The target was a bacterial glutaredoxin family protein: MPEVTVYTTSTCPWCSKLKSFLKEEGISFTEVNVGEDPEAARRMVKLTGQRSVPVTTIDEQIIIGYDPDGIRAALADVEAGES

The starting antibody Fv, numbered sequentially along each chain, was: VH: QVQLPESGPRLVKPSETLSLTCSVSGESISGNNNYFTWIRQHPGKGLEWIGNIEASGGTEYSPSLKTRLTISIDTSKNQFYLRLNSATAADTAVYYCARYQLLRIKKYSSTLAIAVWGQGTTVTVSS VL: DIVMTQSPLSLPVTPGEPASISCRSSQSLRFIKGSNLLDWYLQKPGQSPQLLIYLASNRLSGVPDRFSGSGSGTYFTLKISRVEAEDVGVYYCMQGFGLPYTFGQGTKVEIK

Predicted structure:
């Protein structure tokens, strides 16, 4: 099973839209609110070089912003066993 | 080619402020993914991370130094700065300024890693 | 603080032979699947540190392929398959997982 994590803040409209997309697609995910967790925010910046949310990670893959097509592509790559 | 020469007084008296400048050349320090750091190396010892600053002015400080430490940036001069108040002999070290680079790998993984270093400047805290 | 412990601290080597350096962290450095926030540096005599390996196993462009990094979680290894004279210096691991970001004590590699 792929590990899906979404980095969000409480005041992020695009984060709410992203979570709704994931739920509608039946994709299980862990949410990390970086507005409430400074260490998680720092680690997100270590991987992305920027502070903007939403950020979705699918295993090693990083999808910045609201990008349903990128998320679908990343999930397809993991299910195919491609790296 | 990016270079990061450090400058500032080499001798600091105890209780005074240690102040250093990193002058960045070969690129603008403005922009996304531009993240900078100060690292020091005590005589005959290993490396110690001091703190980070990003172009927007956001900082992260080593907790042990935080109460004495200010790192700042002036994008118009392409410089960033280290200020360490109330210097003691324990602050004697070689000080490096350095730049993070976002380094990617083939699985879309990445990290900010300290990829460009200045040559270092020795600061001695002594009466 | 996350303590980074290197072994050995001193490593005399004969040119052409392999070398291995370990780095152990006091807590896991894994952030996401396949990504451990651990980097390796070399400081050659009289020089500034230089990055060799990032995210435990990725060689920086220009670093010779005789260098390889591996490991995950709390235990990491840097290997040099055939040591050359230019490889002498002090090797450091550094964790980027939690503040303060910390380095190991260093491993001094020298030709015997």

Nothing was measured in a lab, so every structure and outcome here was a computed prediction.

## Variant 1

VH Y108R, in CDR-H3, was computed to be favorable, and this variant became the template. The tyrosine had rested against target Q61, which the arginine only grazed, so its own contacts left the gain unexplained. Elsewhere, VH T111 gained a hydrogen bond to the backbone of target K46, and VL L37 met target R43.

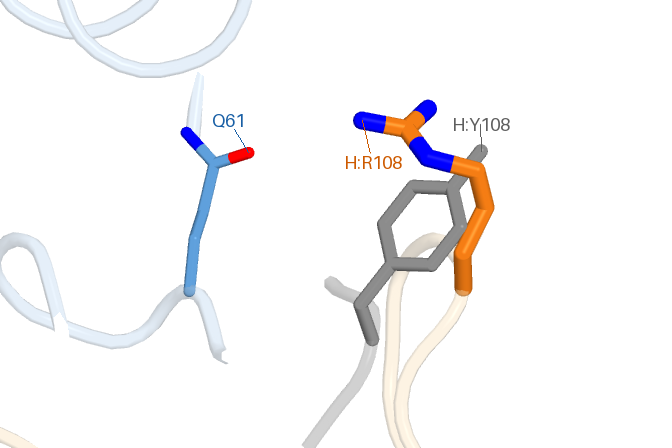
VH Y108R near target Q61, with the old side chain overlaid in gray, the new one in orange and the target in blue. The close-ups each come from a single predicted structure, whose polar contacts are dashed; a bond that most other predictions lack is treated as absent in the text.

## Variant 2

VH E54Y/K107P with VL R30E was computed to be strongly unfavorable. In the template, these residues had formed salt bridges with target R51, D77 and E3, respectively. Removing or reversing their charges plausibly hurt, but the variant could not be placed reliably, and no mutation could be singled out.

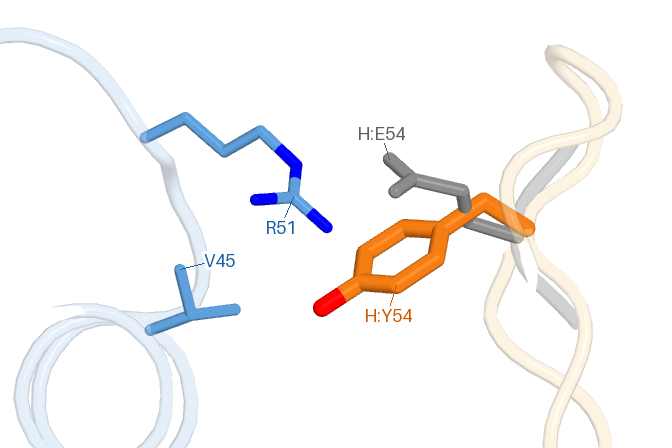
VH E54Y laid onto the earlier pose, beside target V45 and R51.

## Variant 3

In CDR-L1, VL I32L/G34R was computed to be favorable and was carried forward. Leucine kept isoleucine's contacts with target L47, T57 and E60, though not I62. Where glycine had only brushed target E60, arginine formed a salt bridge with D59, a natural match for this acidic loop. VH R108 also settled against target Q61 and A73. The two mutations' contributions could not be separated.

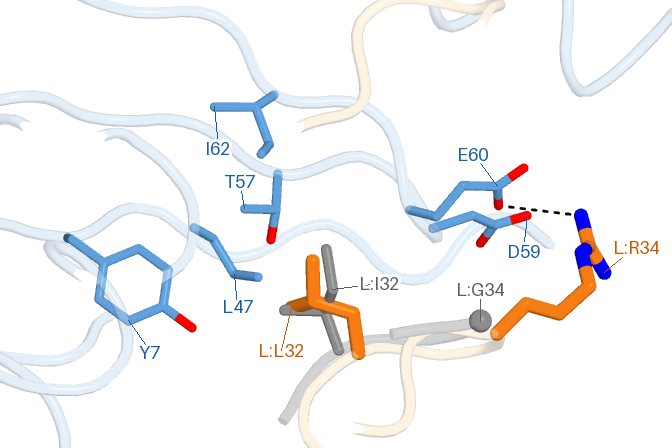
VL I32L/G34R among target L47, T57, D59, E60 and I62.

## Variant 4

VL L32T was computed to be about neutral, so the template stayed. Threonine gave up leucine's contacts with target L47 and E60, kept T57, and hydrogen-bonded to the backbone of D59. The polar bond may have made up for the lost hydrophobic contact.

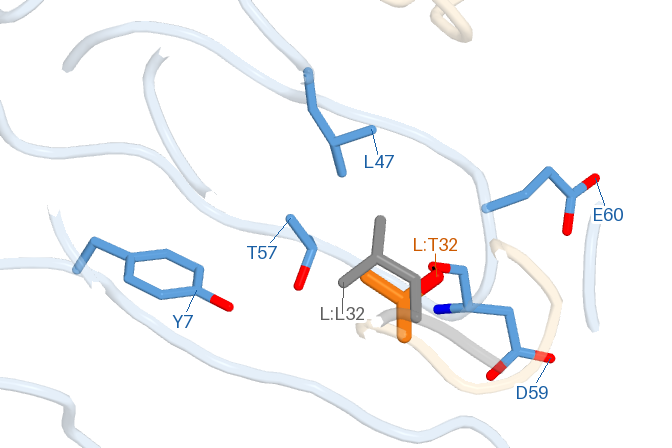
VL L32T near target L47, T57, D59 and E60.

## Variant 5

Shortening a CDR-H2 side chain with VH E54D was computed to be unfavorable. The salt bridge with target R51 survived, but VH Y35 lost target G49 and VL Y101 lost target R42. Perhaps the shorter acid could reach its partner only at the expense of the fit elsewhere.

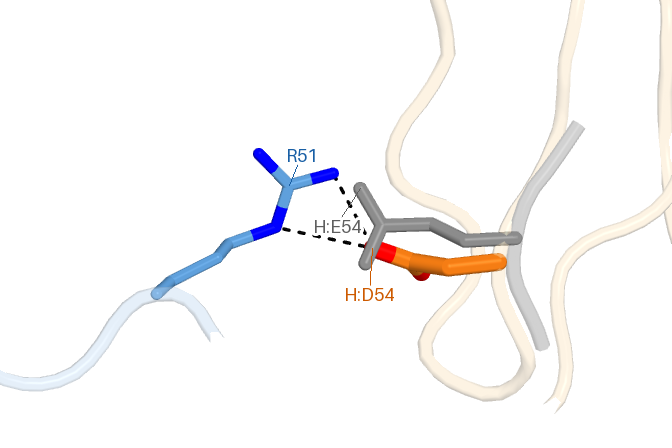
VH E54D beside target R51.

## Variant 6

VL R30H/K33R/L37K, all in CDR-L1, was computed to be very unfavorable. The antibody bound in a different pose, without the salt bridges from VL R30 to target E3 and from VL K33 to target D59. Instead, the histidine's backbone bonded to target K46, the arginine paired with E60, and the lysine lay against G49. These new contacts apparently did not make up for the old arrangement.

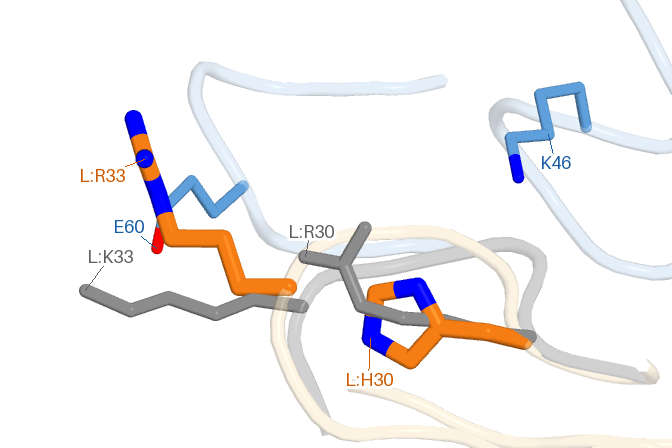
VL R30H/K33R near target K46 and E60, with the old binder laid onto the new pose.

## Variant 7

For VH E54Y/R108Y, the computed effect was strongly unfavorable. VH E54 had paired with target R51, and VH R108 with target D77. Neutral tyrosines could form neither bridge, and the antibody moved, putting VH Y54 against target G35, E36 and P38, and VH Y108 against target W14 and Y66. The charges may have helped fix the pose.

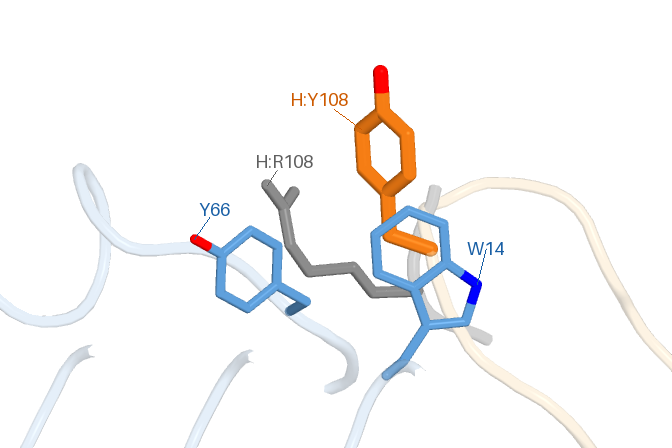
VH R108Y near target W14 and Y66, with the old binder laid onto the new pose.

## Variant 8

On its own, VL R30Q was computed to be unfavorable. Glutamine found no lasting partner where arginine had paired with target E3, and neighboring VL F31 lost target Y7. This suggested that the position needed a positive charge, and that polarity alone fell short.

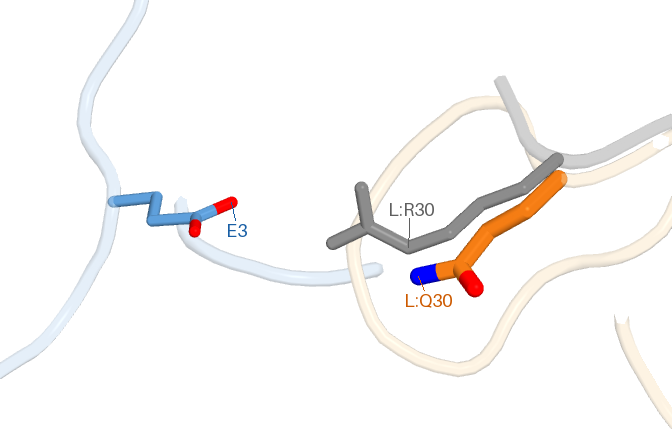
VL R30Q near target E3.

## Variant 9

VL F31I, next along CDR-L1, was computed to be highly unfavorable. The phenylalanine had nestled among target Y7, R43 and L47, whereas isoleucine met K46 in a different pose. A smaller, branched side chain probably could not fill the space that suited the flat ring.

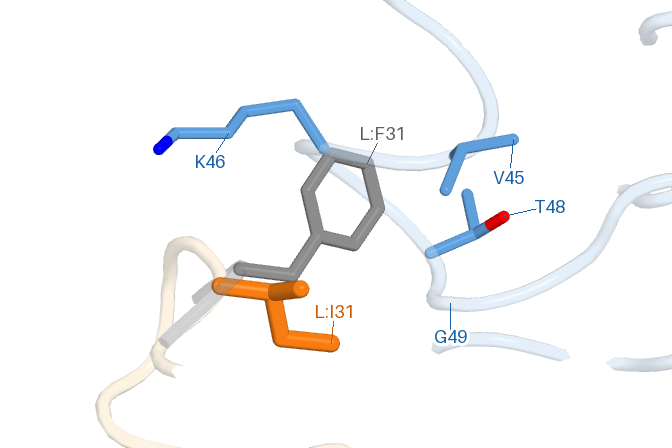
VL F31I near target V45, K46, T48 and G49, with the old binder laid onto the new pose.

## Variant 10

Combining VH Y35L with VL L32F/G96H was computed to be strongly unfavorable. In CDR-H1, leucine lost the tyrosine's contacts with target V45 and G49. VL F32 retained only target L47, and VL H96, in CDR-L3, found no steady partner. The pose shifted, and CDR-H3 lost hydrogen bonds from VH R108 to target I62 and VH S110 to target L47. Any of the size changes could have disturbed the fit.

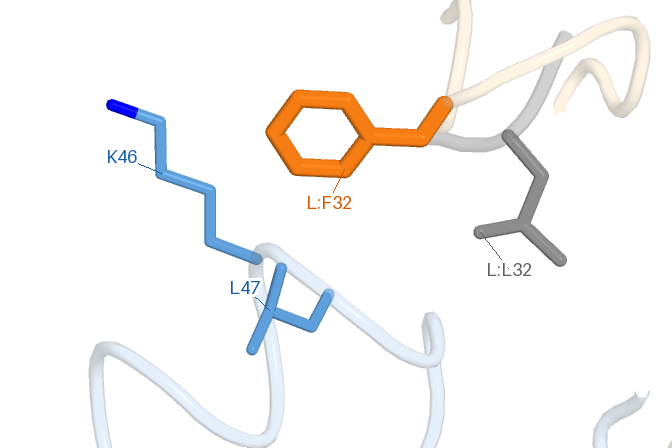
VL L32F near target K46 and L47, with the old binder laid onto the new pose.

## Variant 11

VH N33R/E60Y with VL L32I was computed to be unfavorable. The pose changed: VH R33, in CDR-H1, paired with target D67, while VH Y60, in CDR-H2, met target R51 where glutamate had met R42. VL I32 made a backbone bond with target K46. Isoleucine had fitted the original pose earlier, so the VH mutations seemed likelier causes of the move.

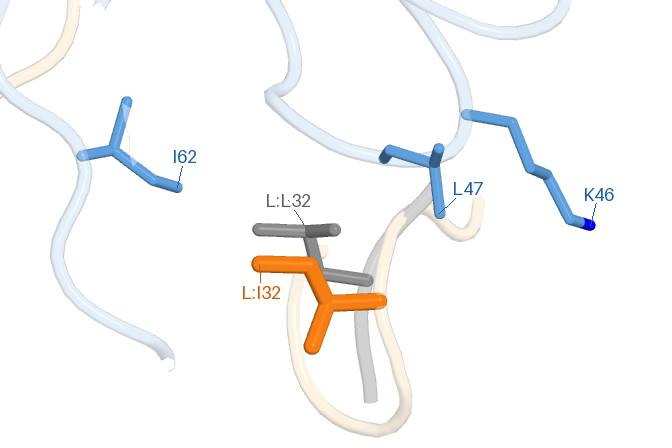
VL L32I near target K46, L47 and I62, with the old binder laid onto the new pose.

## Variant 12

Reverting with VH R108Y alone was computed to be unfavorable. Tyrosine kept the backbone bond with target I62 and still lay against Q61, but lost the hydrogen bond to Q61, the contact with A73 and the salt bridge with D77. Arginine's reach and charge appeared better suited to spanning this strand and helix.

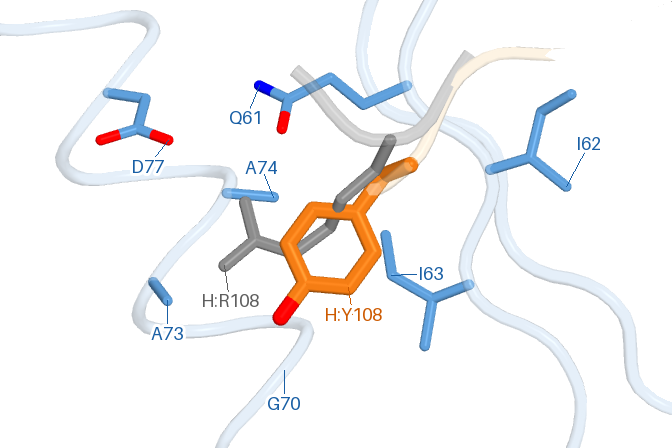
VH R108Y near target Q61, I62, A73 and D77.

## Variant 13

With VH N32L/R108Y, the computed outcome was strongly unfavorable. The tyrosine lost the same contacts as in the previous variant. VH position 32, in CDR-H1, had no consistent target contact as either residue, so the contacts did not explain the larger drop.

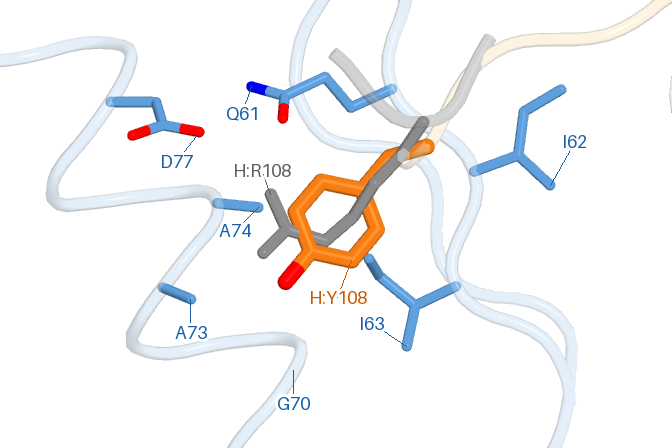
VH R108Y in the double mutant, near target Q61, I62, A73 and D77.

## Variant 14

VH S109V with VL S35I/G98H was computed to be favorable, giving a new template. In CDR-H3, valine traded serine's hydrogen bond to the backbone of target E60 for packing against both E60 and Q61. In CDR-L1, isoleucine covered target L47 and E60, where serine had scarcely reached E60. In CDR-L3, histidine hydrogen-bonded to target E39, where glycine had offered nothing steady. VH K106 also paired with target E60. Fuller coverage probably helped, though no mutation earned the credit alone.

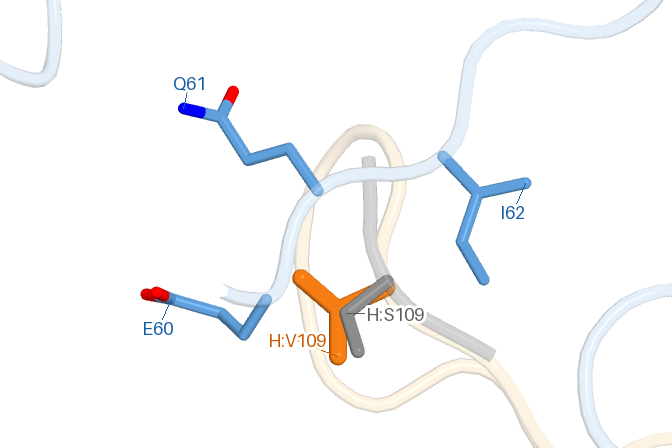
VH S109V beside target E60, Q61 and I62.

## Variant 15

VL L32T/K33A/G96I was computed to be unfavorable. Threonine swapped contacts with target L47 and T57 for a bond to the backbone of D59, and isoleucine, like glycine, only skimmed target K46. Alanine's backbone bonded to target E3, but lysine's salt bridge with target D59 was gone. Since VL L32T had been neutral in an earlier template, the lost charge was a plausible cause, though it was not isolated.

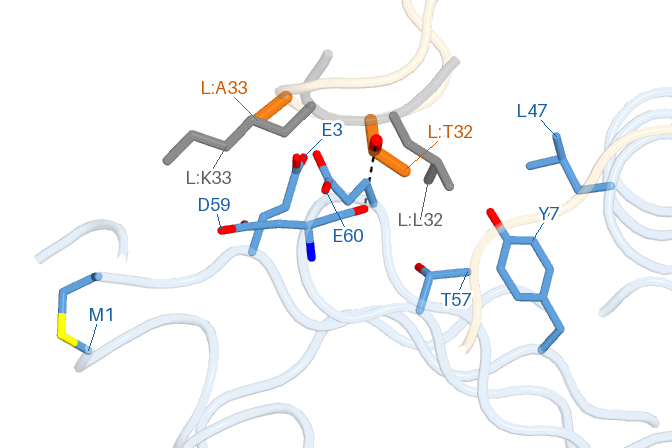
VL L32T/K33A near target E3, L47, T57 and D59.

## What the predictions favored

The best design was variant 14, which carried VH Y108R/S109V and VL I32L/G34R/S35I/G98H: VH: QVQLPESGPRLVKPSETLSLTCSVSGESISGNNNYFTWIRQHPGKGLEWIGNIEASGGTEYSPSLKTRLTISIDTSKNQFYLRLNSATAADTAVYYCARYQLLRIKKRVSTLAIAVWGQGTTVTVSS VL: DIVMTQSPLSLPVTPGEPASISCRSSQSLRFLKRINLLDWYLQKPGQSPQLLIYLASNRLSGVPDRFSGSGSGTYFTLKISRVEAEDVGVYYCMQGFHLPYTFGQGTKVEIK

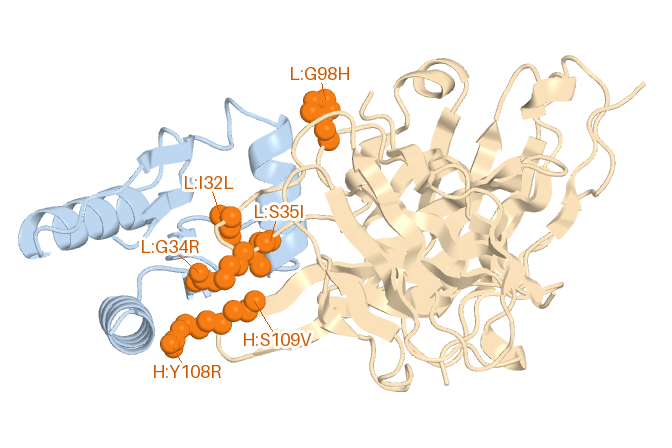
The final complex, with the target in pale blue, the binder in pale orange and the side chains that differ from the start as orange spheres.

Its interface was confidently predicted, and it was computed to be far more favorable than the start.

The predictions favored positive side chains facing the target's acids: VL R30 at E3, VL K33 and R34 at D59, VH K106 at E60, and VH R108 at D77. Opposite target R51, they preferred the longer acid, VH E54.

Around target L47, they favored the aromatic VL F31, flanked by aliphatic VL L32 and I35, although threonine was tolerated at VL 32. VH Y35 and L112 covered target V45 and G49, CDR-H3 hydrogen-bonded to the backbone of target K46, L47 and I62, and VL H98 offered a polar partner to target E39.

The changes to avoid were removing the charge at VL R30 or VH R108, shortening VH E54, and exchanging the ring of VL F31 for isoleucine. Variants that moved the antibody to another pose were all computed to be unfavorable, even when they formed new salt bridges.